User: What surface does this minibinder cover on its target, a peptidase A2 domain-containing protein from Bacteroidota?

Target: MAKKKVDTVVKLSIENMEKSGHHLFLNLKINGKRCRFLLDTGASKTVIGKEWFEKNIGKEKLKTIKQETSGLHSVVSESYYGKIDLLELGSLQVKKYTSAVVELAHVNGMYSKFKIKKISGILGSDLLLQLNAVIDYKNATLTLS

Starting binder: DEIEIRAEVLDAEISLYRRMLELARAAAERGDGDDRRDGEEEIRSIRRLLKAFREFAKKFEKKLEEQ

Folding the sequences together gives this model.
């Protein structure tokens, strides 16, 4: 019996974060623009960085959800999300995806302490499950279908 | 539907702050003296934010159950 379809293979960059273990990164495209993502099986949802979204997709396409605030933490008082037209992981395409949009300045500040390039987003379990992801540490690849 | 999107975004933010906490702990362990103390203060700040996000997430879970 011949194979039903051909998998897409995307290269991973595996970076040693010392006591934090190894972190996995990949490049992908959003609306035709290259960006660098953290691969995080512990993240329930995929996110796009707010600065990157505003610069590359447009501030007008960002939706804001204002939340009742006790005045404790302003970062919790607003949440953001936005729709992208096309996400490309190698040859695989995901169209019309709605993503959480979050500030990544702090996580990128921490990565810079380890001399790790900044990220523009985090690829989470929602897309990993949807795209039948297989993480191959031996070959440093992400296989998708 | 907006309430469900808010819950999903809060889940994403919680996951992000858990990642930040892990990184902050790793950075603190690299440091000595003053750098370690500053890292421990950063860890406490991230924990407070994480608690705040979790409290808001519970609010939206309750709203979803009521609908």
């Amino acid at each position: 019996m011949a194979k039903k379809k051909v998998d897409t293979v995307v290269k991973l960059s595996i970076e040693n974060m010392e006591k934090s273990g190894h972190h996995l990164f990949l490049n992908l495209k959003i609306n035709g623009k290259r960006c660098r993502f953290l691969l995080d099986t512990g993240a329930s949802k995929t996110v796009i960085g707010k600065e990157w979204f505003e610069k590359n997709i447009g501030k007008e396409k960002l939706k804001t959800i204002k939340q009742e605030t006790s005045g404790l933490h302003s970062v919790v008082s607003e949440s953001y999300y936005g729709k992208i037209d096309l996400l490309e992981l190698g040859s695989l395409q995901v169209k019309k995806y709605t993503s959480a949009v979050v500030e990544l300045a702090h996580v990128n500040g921490m990565y810079s302490k380890f001399k790790i390039k900044k990220i523009s987003g985090i690829l989470g379990s929602d897309l990993l499950l949807q795209l039948n992801a297989v993480i191959d540490y031996k070959n440093a690849t992400l296989t998708l279908s | 539907d907006e309430i469900e999107i808010r819950a999903e975004v809060l889940d994403a933010e919680i996951s992000l702050y858990r990642r930040m906490l892990e990184l902050a702990r790793a950075a603190a362990e690299r440091g000595d003296g003053d750098d370690r103390r500053d890292g421990e203060e950063e860890i406490r700040s991230i924990r407070r934010l994480l608690k705040a996000f979790r409290e808001f997430a519970k609010k939206f879970e309750k709203k979803l159950e009521e609908q």

Model: It covers several strands, nearby loops and a helix running through target H106 to F114. The binder's first helix makes most of the contacts, while its second reaches the loops around target Q67 and V75. All structures and binding effects here are predictions from evaluating modelled interfaces, not measurements.

User: In the binder's first helix, V9 touches target S79 and A100, and M20 touches H106, V107 and M110. In the second, L49 meets target H73. What about V to F at position 9, M to Q at position 20 and L to Q at position 49?

Model: This candidate underperforms the start in silico. No reliable binding arrangement emerges, so the cause is unclear.

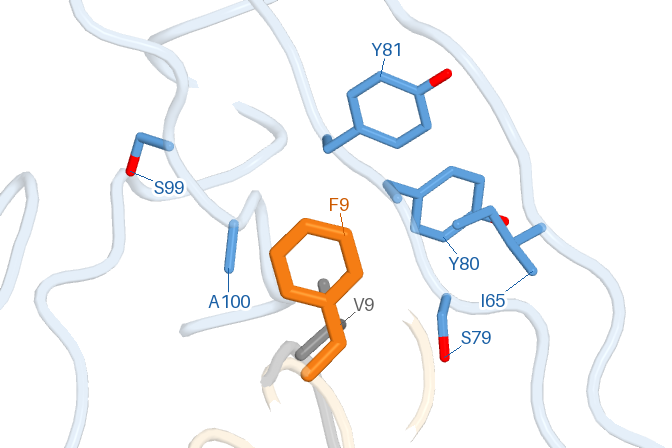
V to F at binder position 9, near target S79, Y81 and A100, with old side chains gray, new ones orange and target residues blue. These views use one predicted model apiece and draw its polar contacts as dashes; some don't hold up in repeat predictions, and the text doesn't count them.

User: Binder L16 lies against target V102, L104 and V107. What does L to V at position 16 do?

Model: Computed binding goes up, making this the running best. Valine touches target V47, V102 and L104, and binder E13 gains a hydrogen bond to target S79. The shorter side chain may let the helix settle better onto this hydrophobic patch.

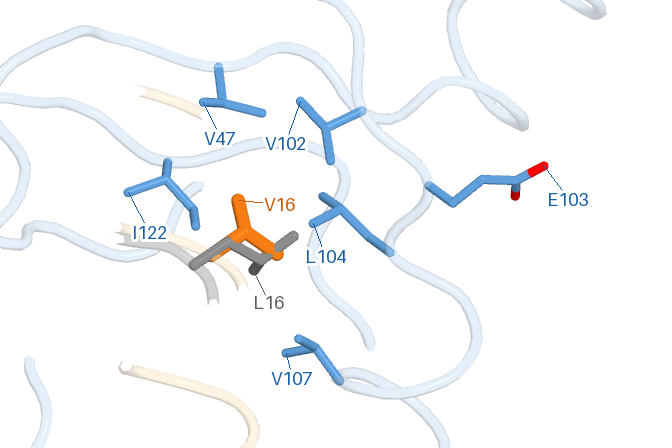
L to V at binder position 16, near target V47, V102 and L104.

User: Binder R19 touches target L38, hydrogen-bonds to H23 and forms a salt bridge with D40. And R to L at position 19?

Model: The calculation favors it, and it joins V16 in the running best. Leucine contacts target L38 and V107. Covering these nonpolar residues without burying a charge probably outweighs the lost polar bonds.

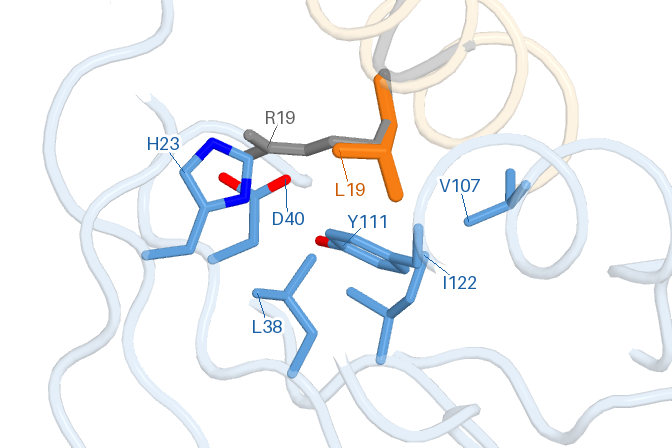
R to L at binder position 19, near target L38, D40 and V107.

User: Take M to I at position 20, A to E at position 52 and F to Y at position 53. The old residues touch target H106, graze L72 and touch V75, respectively.

Model: Computed binding holds about level, so the running best stays. I20 contacts target H106 and V107, E52 grazes H73, and Y53 shifts to V76. Opposing effects could be cancelling.

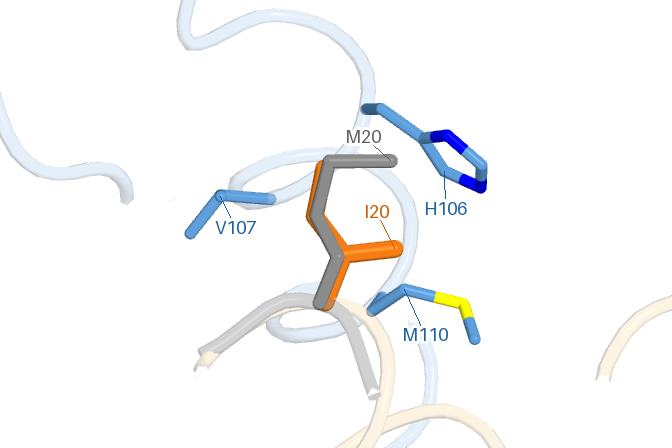
M to I at binder position 20, near target H106, V107 and M110.

User: Binder R6 touches target I65 and hydrogen-bonds to the K66 backbone, V16 sits in its patch, and L23 meets target V107, M110 and Y111. What about R to L at position 6, V to I at position 16 and L to M at position 23?

Model: The calculation disfavors the set. L6 touches target I65 and Q67 without that bond, and M23 exchanges target V107 for M17 and H23. I16 retains only target V102, hinting at a poorer fit, though no replacement is isolated.

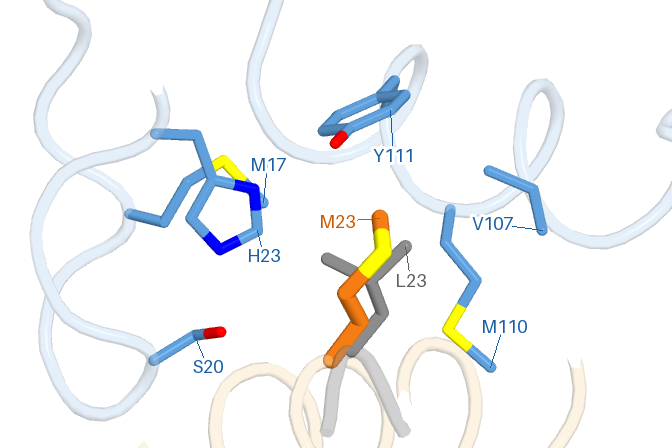
L to M at binder position 23, near target M17, M110 and Y111.

User: In the second helix, binder E42 hydrogen-bonds to target H106. And E to D at position 42?

Model: The calculation is largely indifferent. The shorter aspartate makes no lasting contact, suggesting the bond contributes little.

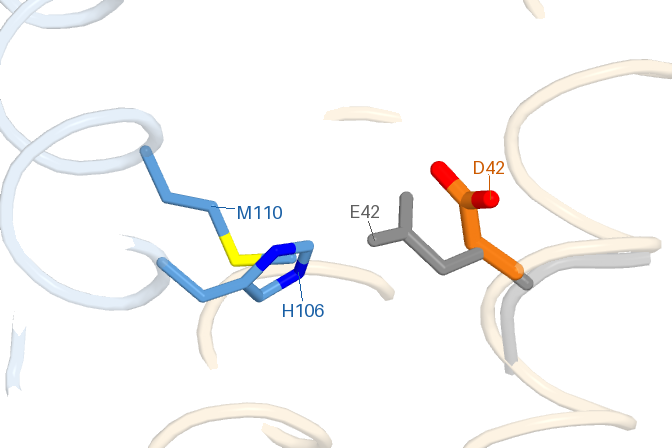
E to D at binder position 42, near target H106 and M110.

User: Consider V to W at position 16, E to S at position 22 and F to H at position 60. V16 touches target V47, V102 and L104, E22 hydrogen-bonds to S20, and F60 brushes Q67.

Model: Computed binding goes down sharply, and no dependable complex is modelled. Tryptophan may be too bulky where valine fits, but the other replacements could contribute.

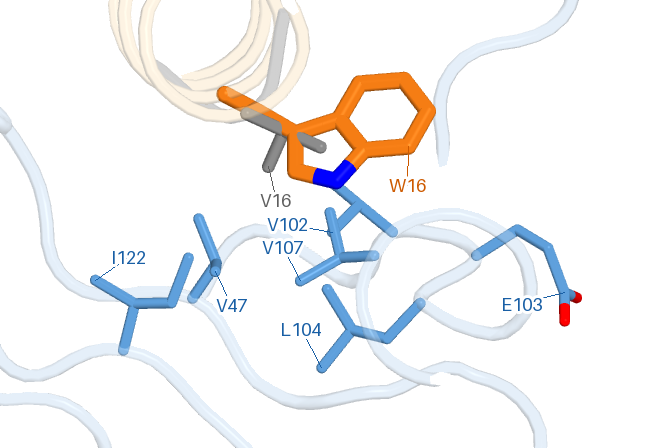
V to W at binder position 16, near target V47, V102 and L104.

User: Binder D11 only skims target S44 and K45. What about D to T at position 11?

Model: It performs about equally in silico. Threonine rests against target K45, which gains a salt bridge with binder E8, while binder S15 loses its bond to the target S44 backbone. These shifts may offset each other.

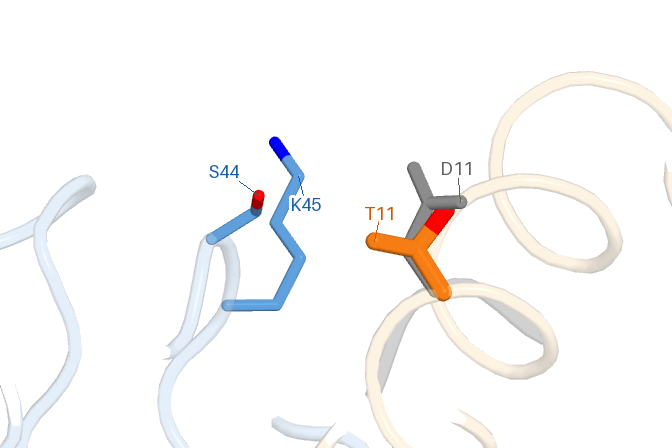
D to T at binder position 11, near target S44 and K45.

User: Binder E8 touches target K45, E13 touches V102 and hydrogen-bonds to S79, and L19 meets L38 and V107. How do E to D at position 8, E to L at position 13 and L to F at position 19 fare?

Model: They underperform the running best in silico. D8 forms a salt bridge with target K45, L13 keeps only V102, and F19 adds H23 and Y111. The ring may crowd its site, but the cause is unresolved.

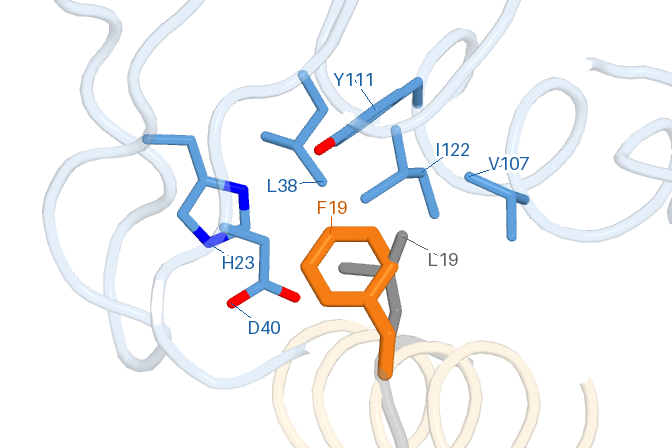
L to F at binder position 19, near target H23, L38 and Y111.

User: Binder E29 lies against target K19. And E to K at position 29?

Model: Computed binding hardly moves. Lysine just brushes target K19 and S20, and binder E22 gains a hydrogen bond to target H23. This edge position seems to tolerate either charge.

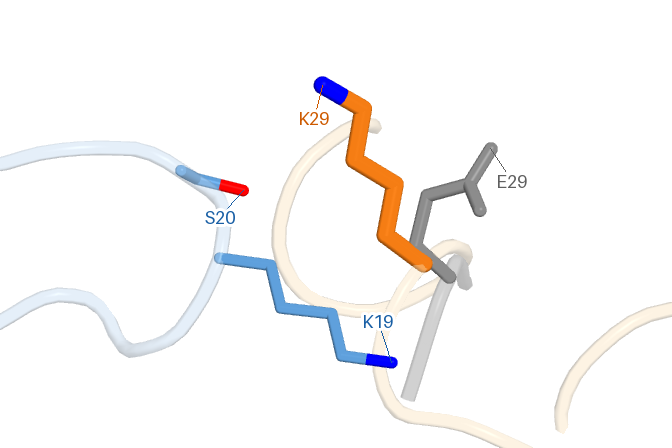
E to K at binder position 29, near target K19 and S20.

User: What about E to R at position 8, L to F at position 19 and E to F at position 42? The old residues contact target K45, the L38 and V107 pair, and H106, respectively.

Model: Computed binding goes down. R8 adds a hydrogen bond to the target T98 backbone, F19 again reaches H23 and Y111, and F42 covers H106 and M110. Binder A26 loses target F114. F19 recurs in disfavored candidates, which makes it suspect without proving it responsible.

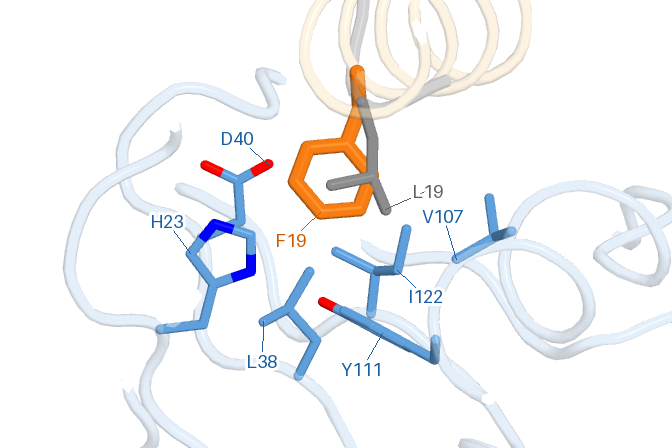
L to F at binder position 19, near target L38, V107 and Y111.

User: Binder M20 leans on target H106. What does M to S at position 20 do?

Model: The calculation has no real preference. Serine still touches target H106 and hydrogen-bonds to it, so a long hydrophobic side chain appears unnecessary.

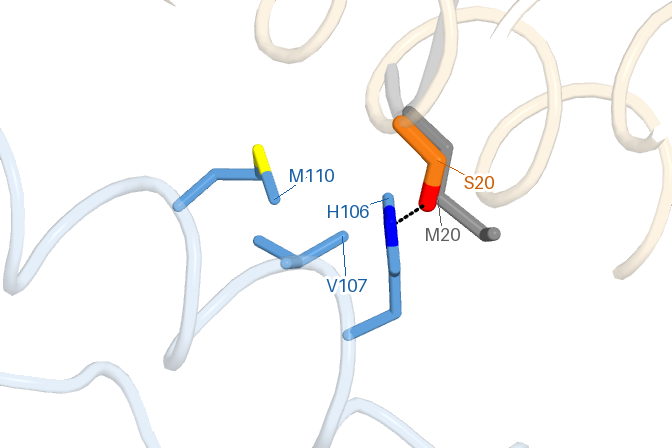
M to S at binder position 20, near target H106, V107 and M110.

User: And L to I at position 19, where leucine meets target L38 and V107?

Model: The two are about even in silico, and leucine stays. Isoleucine keeps both contacts and adds target I122, while binder L23 loses target V107. Either aliphatic shape seems to suit the site.

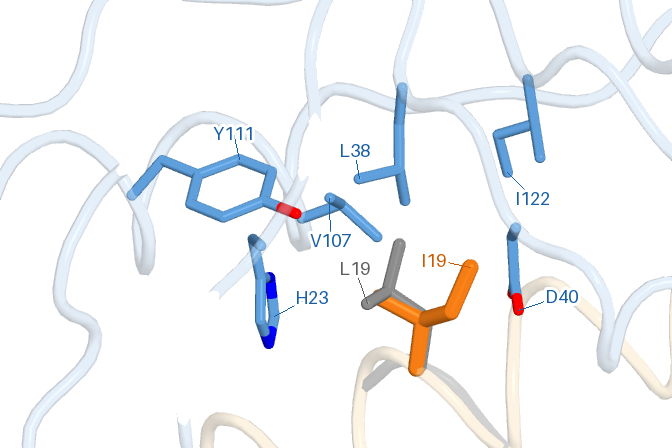
L to I at binder position 19, near target L38, V107 and I122.

User: Binder D11 skims target S44 and K45, F53 touches V75, and F56 grazes Q67. What about D to H at position 11, F to Y at position 53 and F to L at position 56?

Model: This candidate outperforms the running best in silico and takes its place. H11 remains peripheral, Y53 moves to target V76, and L56 settles against Q67, which gains a hydrogen bond from binder R6. A closer fit along that loop may explain it, but no replacement earns credit alone.

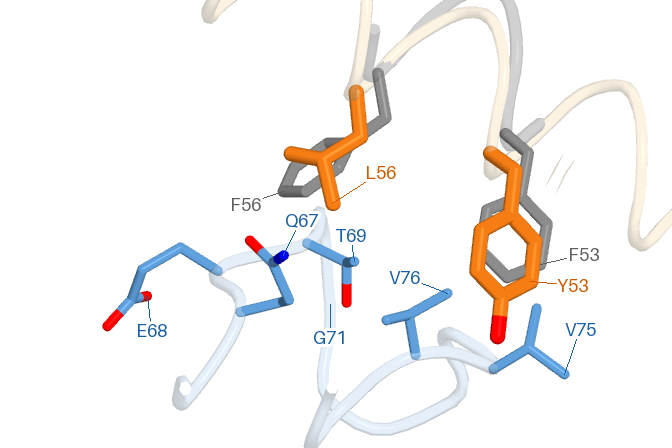
F to L at binder position 56 and F to Y at position 53, near target Q67, V75 and V76.

User: Binder V9 now touches target Y81 and A100. And V to W at position 9?

Model: It is disfavored by the calculation. Tryptophan reaches target E78, S79, Y80 and A100 and hydrogen-bonds to the Y80 backbone. However, binder R6 and E13 lose their bonds to target Q67 and S79, and binder L56 loses Q67. The ring probably displaces its neighbors.

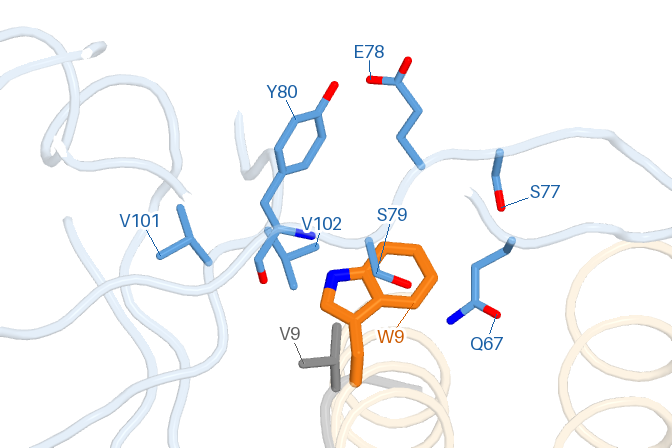
V to W at binder position 9, near target E78, S79 and Y80.

User: Binder R6 touches target I65 and hydrogen-bonds to Q67 and the K66 backbone. What about R to M at position 6?

Model: Computed binding stays about the same. Methionine lies along target I65, Q67 and S79, perhaps making up for the lost bonds through packing.

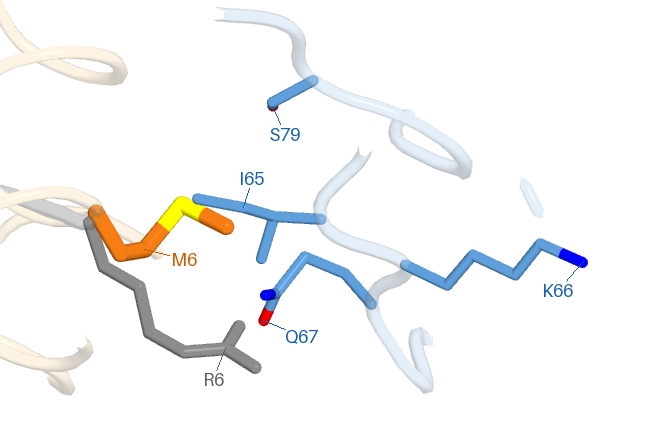
R to M at binder position 6, near target I65, Q67 and S79.

User: Binder E13 touches target V102 and hydrogen-bonds to S79. And E to H at position 13?

Model: The calculation rates them alike. Histidine keeps target V102 and drops the S79 bond, which therefore seems dispensable.

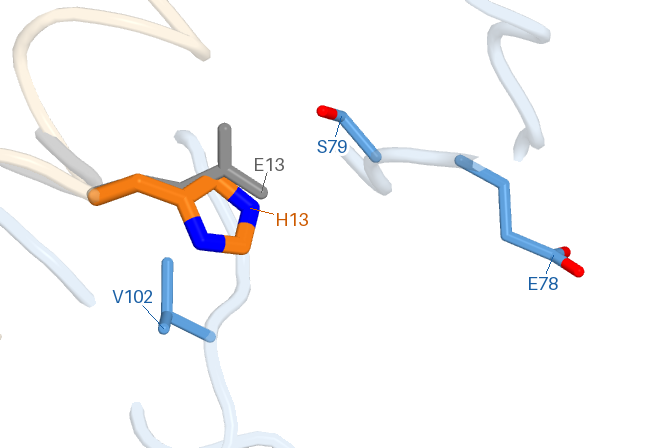
E to H at binder position 13, near target E78, S79 and V102.

User: Which design comes out best overall?

Model: The one carrying V16, L19, H11, Y53 and L56. It far outperforms the start in silico, with a confidently predicted interface.

Final binder: DEIEIRAEVLHAEISVYRLMLELARAAAERGDGDDRRDGEEEIRSIRRLLKAYRELAKKFEKKLEEQ

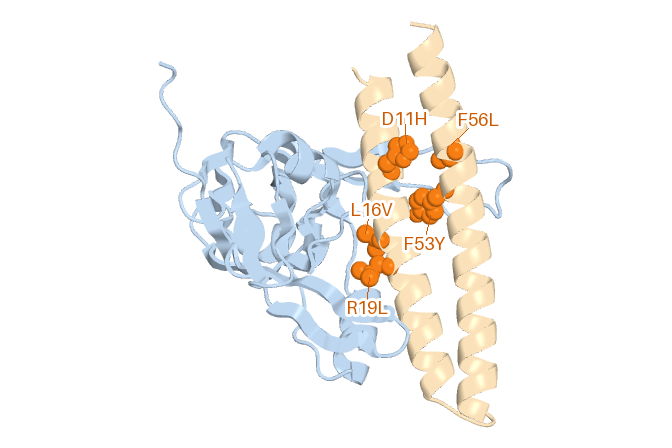
The final complex, with the target pale blue, the binder pale orange and side chains that differ from the start as orange spheres.

User: What does this target want from a binder?

Model: The predictions favor modest aliphatic side chains along the first helix: valine at position 16 against target V47, V102 and L104, leucine or isoleucine at 19 against L38 and V107, and valine at 9 against Y81 and A100. Binder L23, A26 and A27 extend the modelled interface over target M110, Y111 and F114, and binder R30 pairs with target E18. Y53 and L56, favored together with H11, cover target V76 and Q67.

Positions 6, 11, 13, 20, 29 and 42 tolerate some variation. The calculation argues against arginine at 19 and tryptophan at 9 and, less certainly, against aromatic rings at 16 or 19. Added contacts or polar bonds do not by themselves raise predicted binding.